# Substitutions in a nanobody against tubulin-specific chaperone A

The target was tubulin-specific chaperone A from Debaryomycetaceae: MGPSPLQIKVNALKRLIKEEKLSKQEVAEQEQHINQMKANNADEYELKKQIQVLEESQRMVPEVTKKVAEYRQALKEFLDSYKGDEDVTEAKELL

The starting binder was a nanobody: EVQLVESGGGLVQTGGSLRLSCTASGSISSFYRMGWYRQVPGTQYELVAGISRNGRTYYEDSVKGRFTISRDNAKNTLYLQMNSLKPEDTGMYYCAGFDPVLSDDSWGQGTQVTVSS

In silico complex, binder last:
């Protein structure tokens, strides 16, 4: 049996919440990497390249956060009109 | 429209190894993150391992030290080296690519991994 419309929305939101967490973790890890490079007197050109990588990672976080908010709102609207008999506990916990 | 095709699954005994491959029809460097997900039927998809455009990797705790994700951008291929396999690793493994600016995730069709006692 394939996933229900409710389960599709729950699964998509859960994936995006995980991606948001990973995106934030990536920023933190890159910041640490850059700090270690500075402590080791890394070449200035190589340091600039890693700062550009950090900036890309930083730009991605708000985009993922926006997607999470959009999918959370869509799930909320789905639940407001939901009249089925599936267990909605997990879906409500994601709101 | 990037298509992802997994291969390398199969039946192995406990303690064995498998190498999964995921070949893309286009450039994998366009994805912000790629990863391997697994699912036992009737359960949720779990992210097993991921790799970001900048090369940083992520692993689920249960596979750390046993699995290694890597990619070859020139071949547009993502890999998962799975060592010291356990029956709990049994599942359908999917390759996926994600970019938050692009609208949709890309997913493969899956490859079955079965680990026998």
């Amino acid at each position: 049996m394939g996933p229900s419309p409710l389960q599709i929305k729950v699964n998509a939101l859960k994936r995006l919440i995980k991606e948001e967490k990973l995106s934030k973790q990536e920023v933190a890890e890159q910041e640490q990497h850059i700090n270690q490079m500075k402590a080791n007197n890394a070449d200035e050109y190589e340091l600039k390249k890693q700062i550009q990588v950090l900036e890309e990672s930083q730009r991605m976080v708000p985009e993922v956060t926006k997607k999470v908010a959009e999918y959370r709102q869509a799930l909320k609207e789905f639940l407001d009109s939901y009249k089925g008999d599936e267990d909605v506990t997990e879906a409500k916990e994601l709101l | 429209e990037v298509q992802l095709v997994e291969s390398g699954g199969g039946l192995v005994q406990t303690g064995g190894s498998l190498r999964l491959s995921c070949t893309a029809s286009g450039s994998i460097s366009s994805f912000y993150r790629m990863g391997w997900y697994r699912q036992v039927p009737g359960t949720q998809y779990e992210l097993v391992a991921g790799i970001s455009r900048n090369g940083r990797t992520y692993y689920e705790d249960s596979v750390k030290g046993r699995f290694t994700i890597s990619r070859d951008n020139a071949k547009n291929t993502l890999y998962l080296q799975m060592n010291s396999l356990k029956p709990e690793d049994t599942g359908m493994y999917y390759c996926a690519g994600f970019d938050p600016v692009l609208s949709d995730d890309s997913w493969g069709q899956g490859t079955q991994v079965t680990v026998s006692s």

The site was helical, with an acidic stretch (Glu19, Glu26, Glu29, Glu56), hydrophobic side chains (Leu16, Leu22, Met60, Val64) and basic ones (Arg15, Lys18, Lys67). Residues are numbered sequentially along each chain, without an antibody scheme. All structures and outcomes were computed, and none was measured. Each step modified the best design so far and was compared with it.

## Step 1: Arg56→Asn and Tyr58→Ile

In CDR2, Arg56 lay against target Glu29 and hydrogen-bonded to its backbone and to Gln30, while Tyr58 covered target Leu22. In silico, the pair looked like a downgrade. Ile58 kept Leu22, but Asn56 touched only Glu26, suggesting that the smaller side chains covered too little helix.

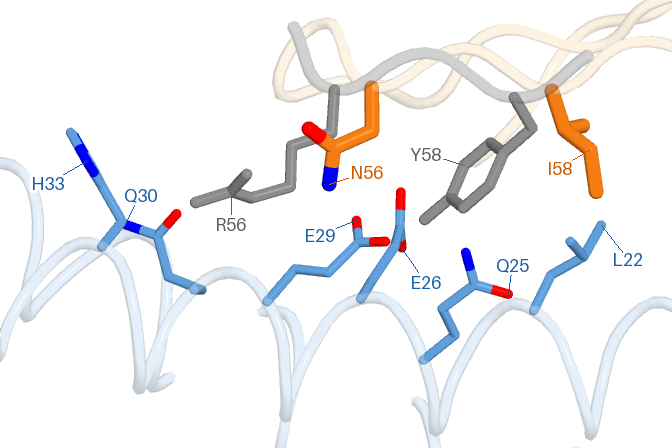
Arg56→Asn and Tyr58→Ile near target Leu22, Glu26 and Glu29, with old side chains gray, new ones orange and target residues blue. Throughout, dashed lines are the polar contacts of just the one model drawn; the description keeps to bonds found in a majority of the models.

## Step 2: Tyr32→Ser and Arg53→Gly

Tyr32 in CDR1 hydrogen-bonded to target Glu26 and leaned on Met60; Arg53 formed a salt bridge with target Glu56. Predicted binding deteriorated sharply. The complex could not be modelled reliably, perhaps because two anchors had gone at once.

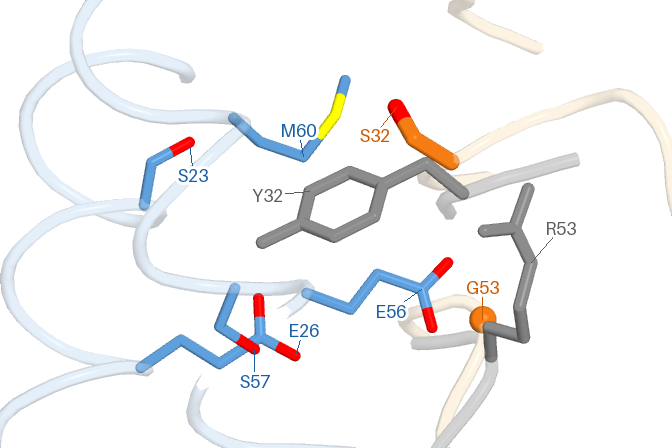
Tyr32→Ser and Arg53→Gly near target Glu26, Glu56 and Met60.

## Step 3: Arg53→Lys and Arg56→Phe

These arginines engaged target Glu56 and Glu29/Gln30, respectively. Replacing them appeared to boost computed binding, and both substitutions were carried forward. Lys53 preserved the salt bridge, while Phe56 lay across Glu26 and Glu29. Glutamate's methylene groups offer a nonpolar surface that plausibly suited the ring, although neither substitution was tested alone.

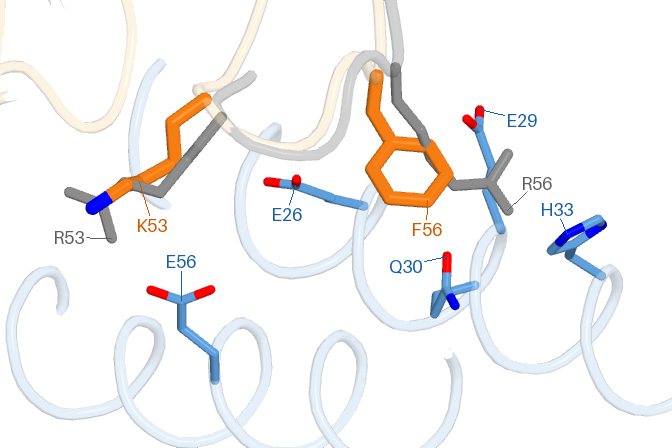
Arg53→Lys and Arg56→Phe near target Glu26, Glu29 and Glu56.

## Step 4: Arg33→Lys and Phe56→Leu

Arg33 in CDR1 bridged target Glu19 and Glu26 and touched Leu22; Phe56 covered Glu26 and Glu29. The prediction was a major setback. Lys33 kept both salt bridges but lost Leu22, Leu56 lost Glu29, and the binder's Tyr32 stopped hydrogen-bonding to Glu26. Charge alone seemed insufficient without the broader side chains.

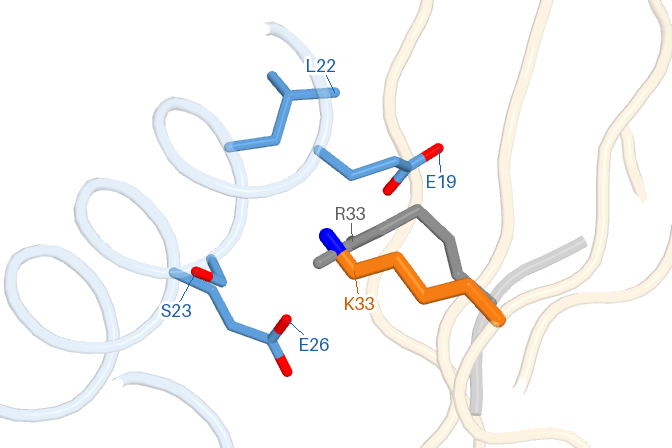
Arg33→Lys near target Glu19, Leu22 and Glu26.

## Step 5: Lys53→Arg and Ser103→Lys

Lys53 paired with target Glu56, while Ser103 in CDR3 had no persistent partner. The variant was predicted to bind better than the best design so far and replaced it. Arg53 kept the salt bridge, Lys103 grazed target Lys67 and Tyr71, and the binder's Leu102 gained a backbone hydrogen bond to Lys67. CDR3 may have seated better, but the restored arginine could also have contributed.

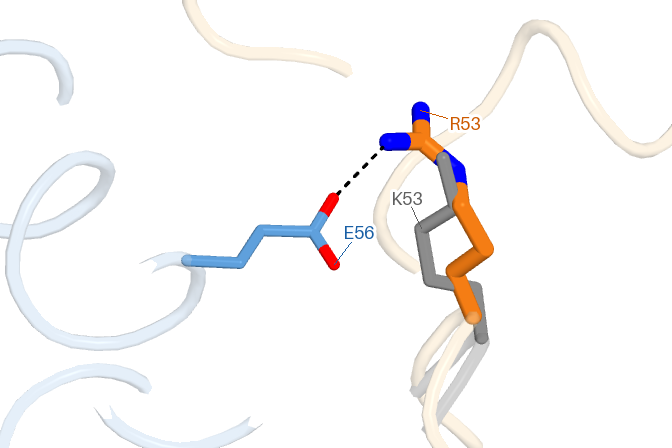
Lys53→Arg beside target Glu56.

## Step 6: Arg33→Lys and Phe98→Leu

Arg33 held target Glu19, Glu26 and Leu22, and Phe98 in CDR3 nestled among target Leu16, Glu19, Val64 and Lys67. Computationally, this was a steep downgrade. Lys33 retained only Glu19, and Leu98 merely brushed Leu16, Val64 and Lys67, probably underfilling the space. Both steps containing Lys33 fared badly, though each included another substitution.

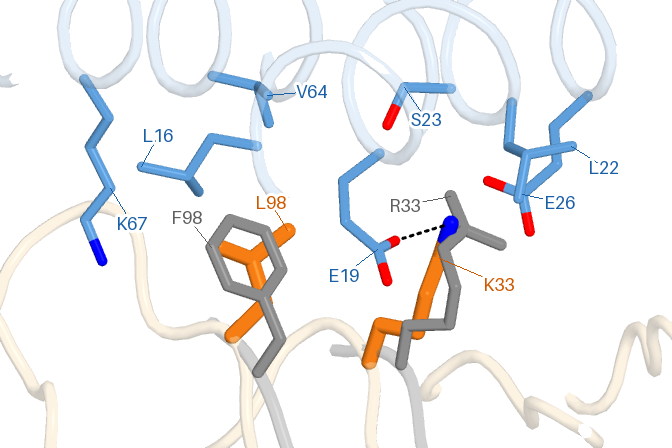
Arg33→Lys and Phe98→Leu near target Leu16, Glu19, Glu26 and Val64.

## Step 7: Phe98→Trp and Lys103→Glu

Phe98 sat against target Leu16, Glu19, Val64 and Lys67, while Lys103 skimmed Lys67 and Tyr71. Modelled binding weakened. Glu103 gained a salt bridge to Lys67 and a hydrogen bond to Tyr71, but Trp98 exchanged the hydrophobic packing for a hydrogen bond to Glu19. Framework contacts with target Lys14, Arg15 and Lys18 also vanished, suggesting that the larger ring displaced the binder.

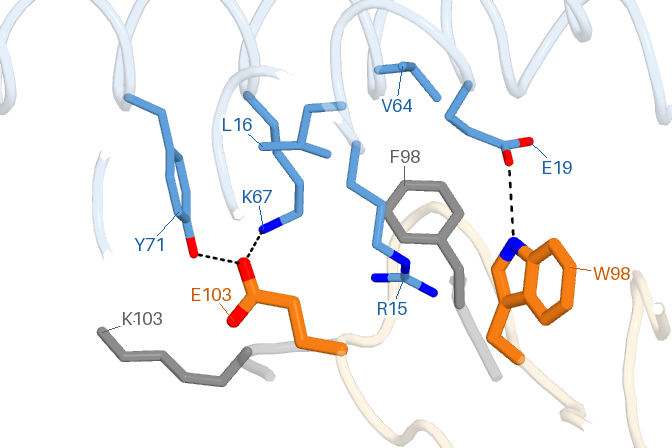
Phe98→Trp and Lys103→Glu near target Glu19, Lys67 and Tyr71.

## Step 8: Pro100→Glu and Leu102→Pro

Pro100 rested on target Met60, Glu63 and Val64, and both CDR3 residues made backbone hydrogen bonds to target Lys67. The substitutions appeared to compromise predicted binding. Glu100 only grazed Lys67, Pro102 had no lasting contact, and the binder's Phe98 lost Leu16. Moving the proline probably reshaped the loop, and glutamate was an unlikely match for the partly hydrophobic patch.

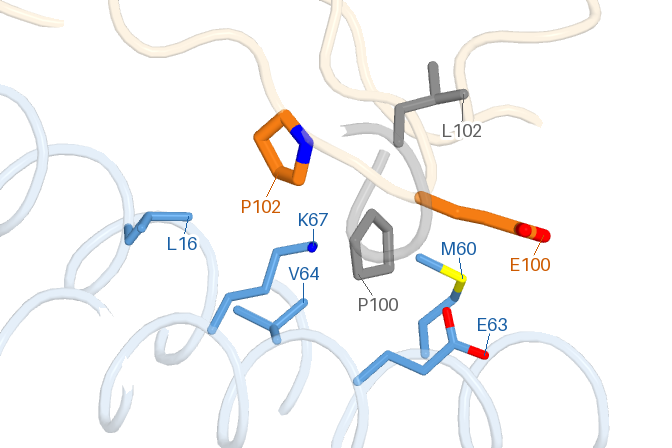
Pro100→Glu and Leu102→Pro near target Met60, Val64 and Lys67.

## Step 9: Asn54→Ile and Phe56→Pro

Asn54 in CDR2 touched target Val53 and hydrogen-bonded to Glu56; Phe56 by now spanned target Gln25, Glu26 and Glu29. The computed result was a severe setback. Ile54 contacted both partners without the hydrogen bond, and Pro56 reached only Glu26. Lost aromatic coverage or a strained loop could explain it.

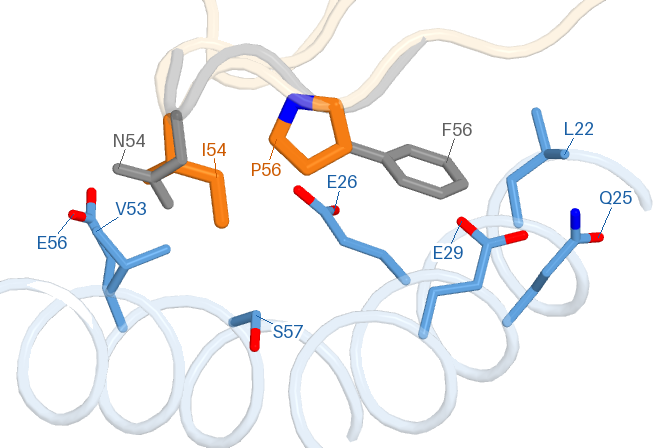
Asn54→Ile and Phe56→Pro near target Glu26, Glu29, Val53 and Glu56.

## Step 10: Val101→Lys

Val101 in CDR3 had initially touched target Glu63 but no longer made a consistent contact. With lysine, predicted binding surpassed the best design so far, and the substitution was kept. Lys101 had no stable partner either, so contacts did not explain the gain. Longer-range attraction to Glu63 was one possibility.

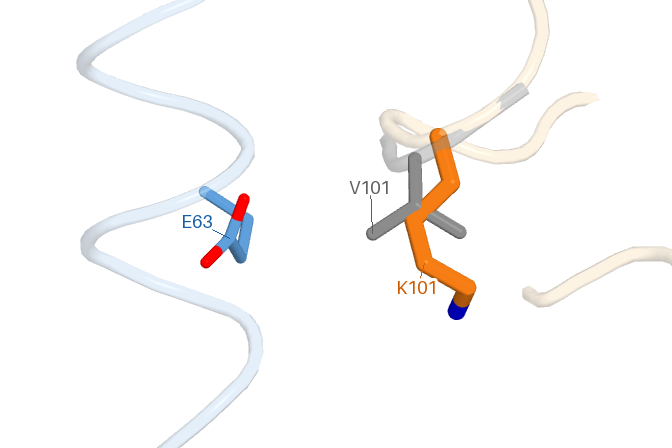
Val101→Lys near target Glu63.

## Step 11: Asn54→Gly

Asn54 still touched target Val53 and hydrogen-bonded to Glu56. In silico, removing its side chain looked like a wash, and Asn54 stayed. Gly54 only brushed Glu26 and Val53, while the binder's Tyr32 gained packing against Glu26 and Glu56, perhaps compensating. This cast more suspicion on Pro56 in step 9, without clearing the bulky Ile54.

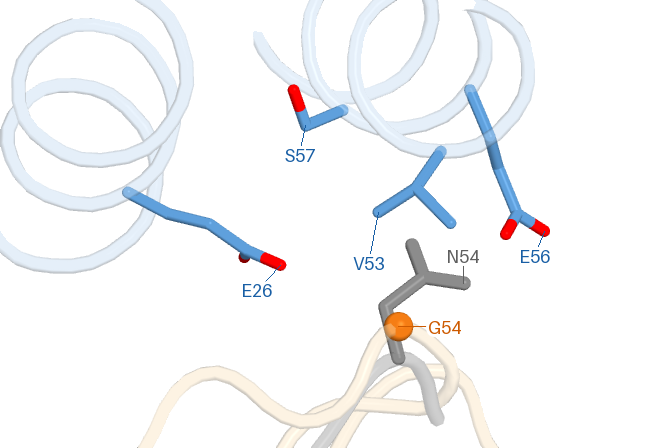
Asn54→Gly near target Glu26, Val53 and Glu56.

## Step 12: Tyr32→Arg and Asp105→Thr

Tyr32 engaged target Glu26 and Met60, and Asp105 in CDR3 formed a salt bridge with target Arg15. Predicted binding held steady, and the pair was not adopted. Arg32 made a salt bridge with Glu26 and kept Met60, while Thr105 lost contact. The two changes may have offset each other, or both mattered little.

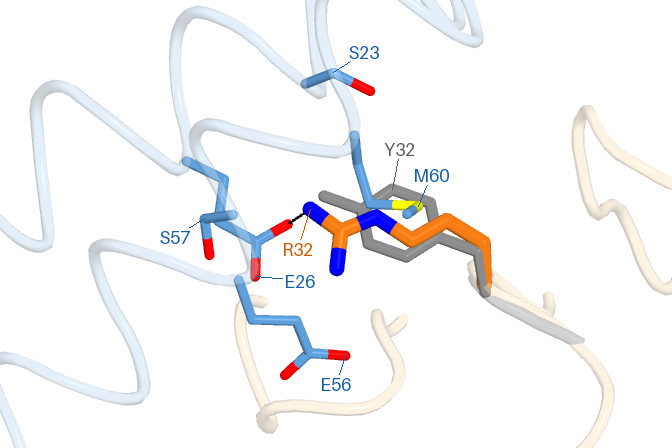
Tyr32→Arg near target Glu26 and Met60.

## Step 13: Arg53→Tyr and Lys103→Leu

Arg53 paired with target Glu56, and Lys103 now hydrogen-bonded through its backbone to target Tyr71. The substitutions appeared to weaken modelled binding. Leu103 kept that backbone bond, but Tyr53 scarcely reached Glu56, and the binder's Asn54 switched from Glu56 to Ser57. Losing the salt bridge seemed the likelier cause, though two positive charges had gone together.

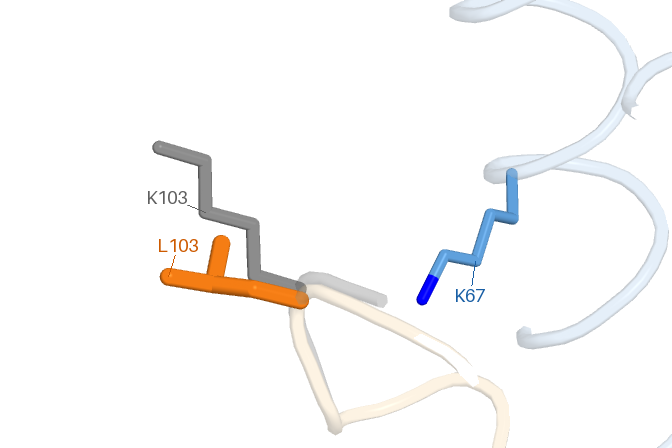
Lys103→Leu near target Lys67.

## Step 14: Tyr32→Arg and Asp105→Asn

Tyr32 again started against target Glu26 and Met60, and Asp105 against Arg15. The prediction was a setback. Arg32 bridged Glu26 and Glu56, hydrogen-bonded to Ser57 and kept Met60, while Asn105 touched Arg15 without a salt bridge. The binder's Asn54 and Leu102 lost their hydrogen bonds to Glu56 and Lys67. Only position 105 differed from step 12, so the lost charge, common to both, could not alone explain the decline.

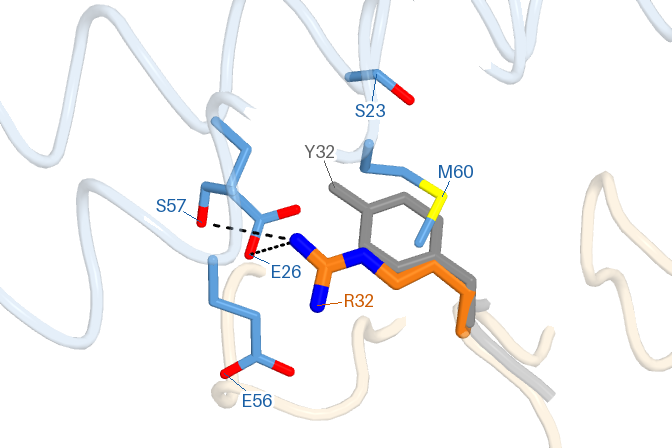
Tyr32→Arg near target Glu26, Glu56, Ser57 and Met60.

## Step 15: Ser30→Ile

Ser30 in CDR1 had no regular target partner. The variant was expected to bind about as well as the best design so far, and was not kept. Ile30 also stayed clear of the target, presumably leaving its hydrophobic surface nothing to bury against.

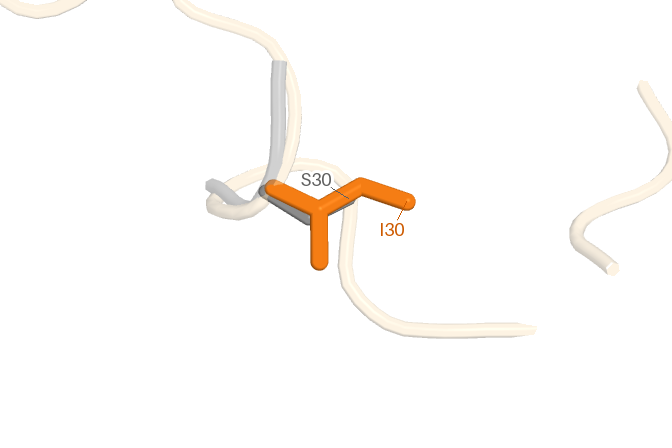
Ser30→Ile, with no target residue close enough to draw.

## Step 16: Pro100→Lys

Pro100 lay against target Met60, Glu63 and Val64, with its backbone bonded to Lys67. Computationally, this was a large downgrade. Lys100 retained only Met60, and despite some new contacts elsewhere, the binder's Tyr32, Asn54 and Phe98 lost interactions with Glu26, Glu56 and Val64, respectively. With either charge faring poorly here, proline's compact ring and constrained backbone probably positioned the loop.

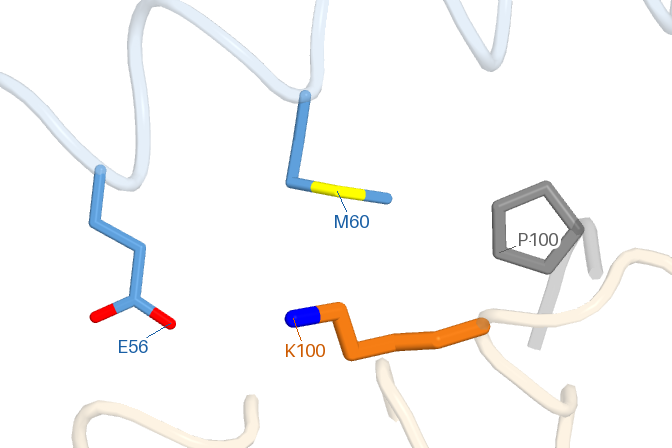
Pro100→Lys near target Glu56 and Met60, with the old binder overlaid on the new pose.

## The final design

The best design overall came from step 10: EVQLVESGGGLVQTGGSLRLSCTASGSISSFYRMGWYRQVPGTQYELVAGISRNGFTYYEDSVKGRFTISRDNAKNTLYLQMNSLKPEDTGMYYCAGFDPKLKDDSWGQGTQVTVSS

It differed from the start by Arg56→Phe, Val101→Lys and Ser103→Lys, position 53 having returned to arginine. It was predicted to bind far better, with a confidently modelled interface.

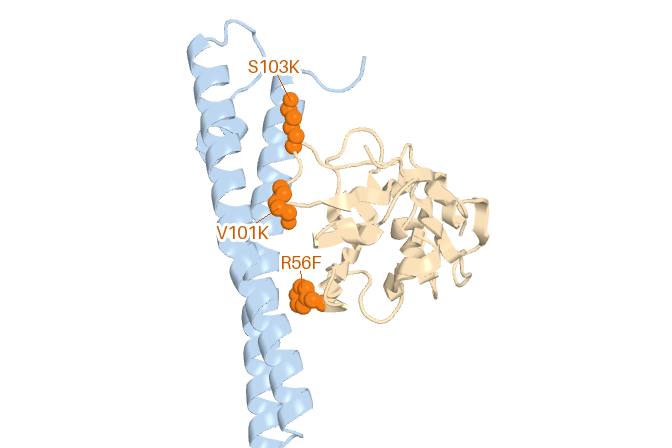
The final complex, with the target pale blue, the binder pale orange and side chains that differ from the start as orange spheres.

## What this target wants from a binder

Against the target's acidic stretch, the predictions favored arginine at binder position 33 for Glu19 and Glu26, a positive residue at 53 for Glu56, and phenylalanine at 56 across Gln25, Glu26 and Glu29. Position 32 suited a large hydrogen-bond donor reaching Glu26 and Met60, while Tyr58 covered Lys18 and Leu22.

In CDR3, they favored Phe98 against target Leu16 and Val64, Pro100 against Met60 and Val64, and a backbone able to hydrogen-bond to Lys67 and Tyr71. Lysine at 101 helped for unclear reasons, and lysine at 103 accompanied a gain. Asp105 and framework Tyr37 and Trp107 met target Arg15, although that salt bridge was not clearly essential. Binder positions 30 and 54 tolerated isoleucine and glycine, respectively.

The predictions most clearly disfavored replacing Pro100. Paired substitutions also argued against lysine at 33, resizing Phe98, smaller residues at 56 and removing the charge at 53. Extra salt bridges did not ensure better predicted binding when existing packing or hydrogen bonds were lost.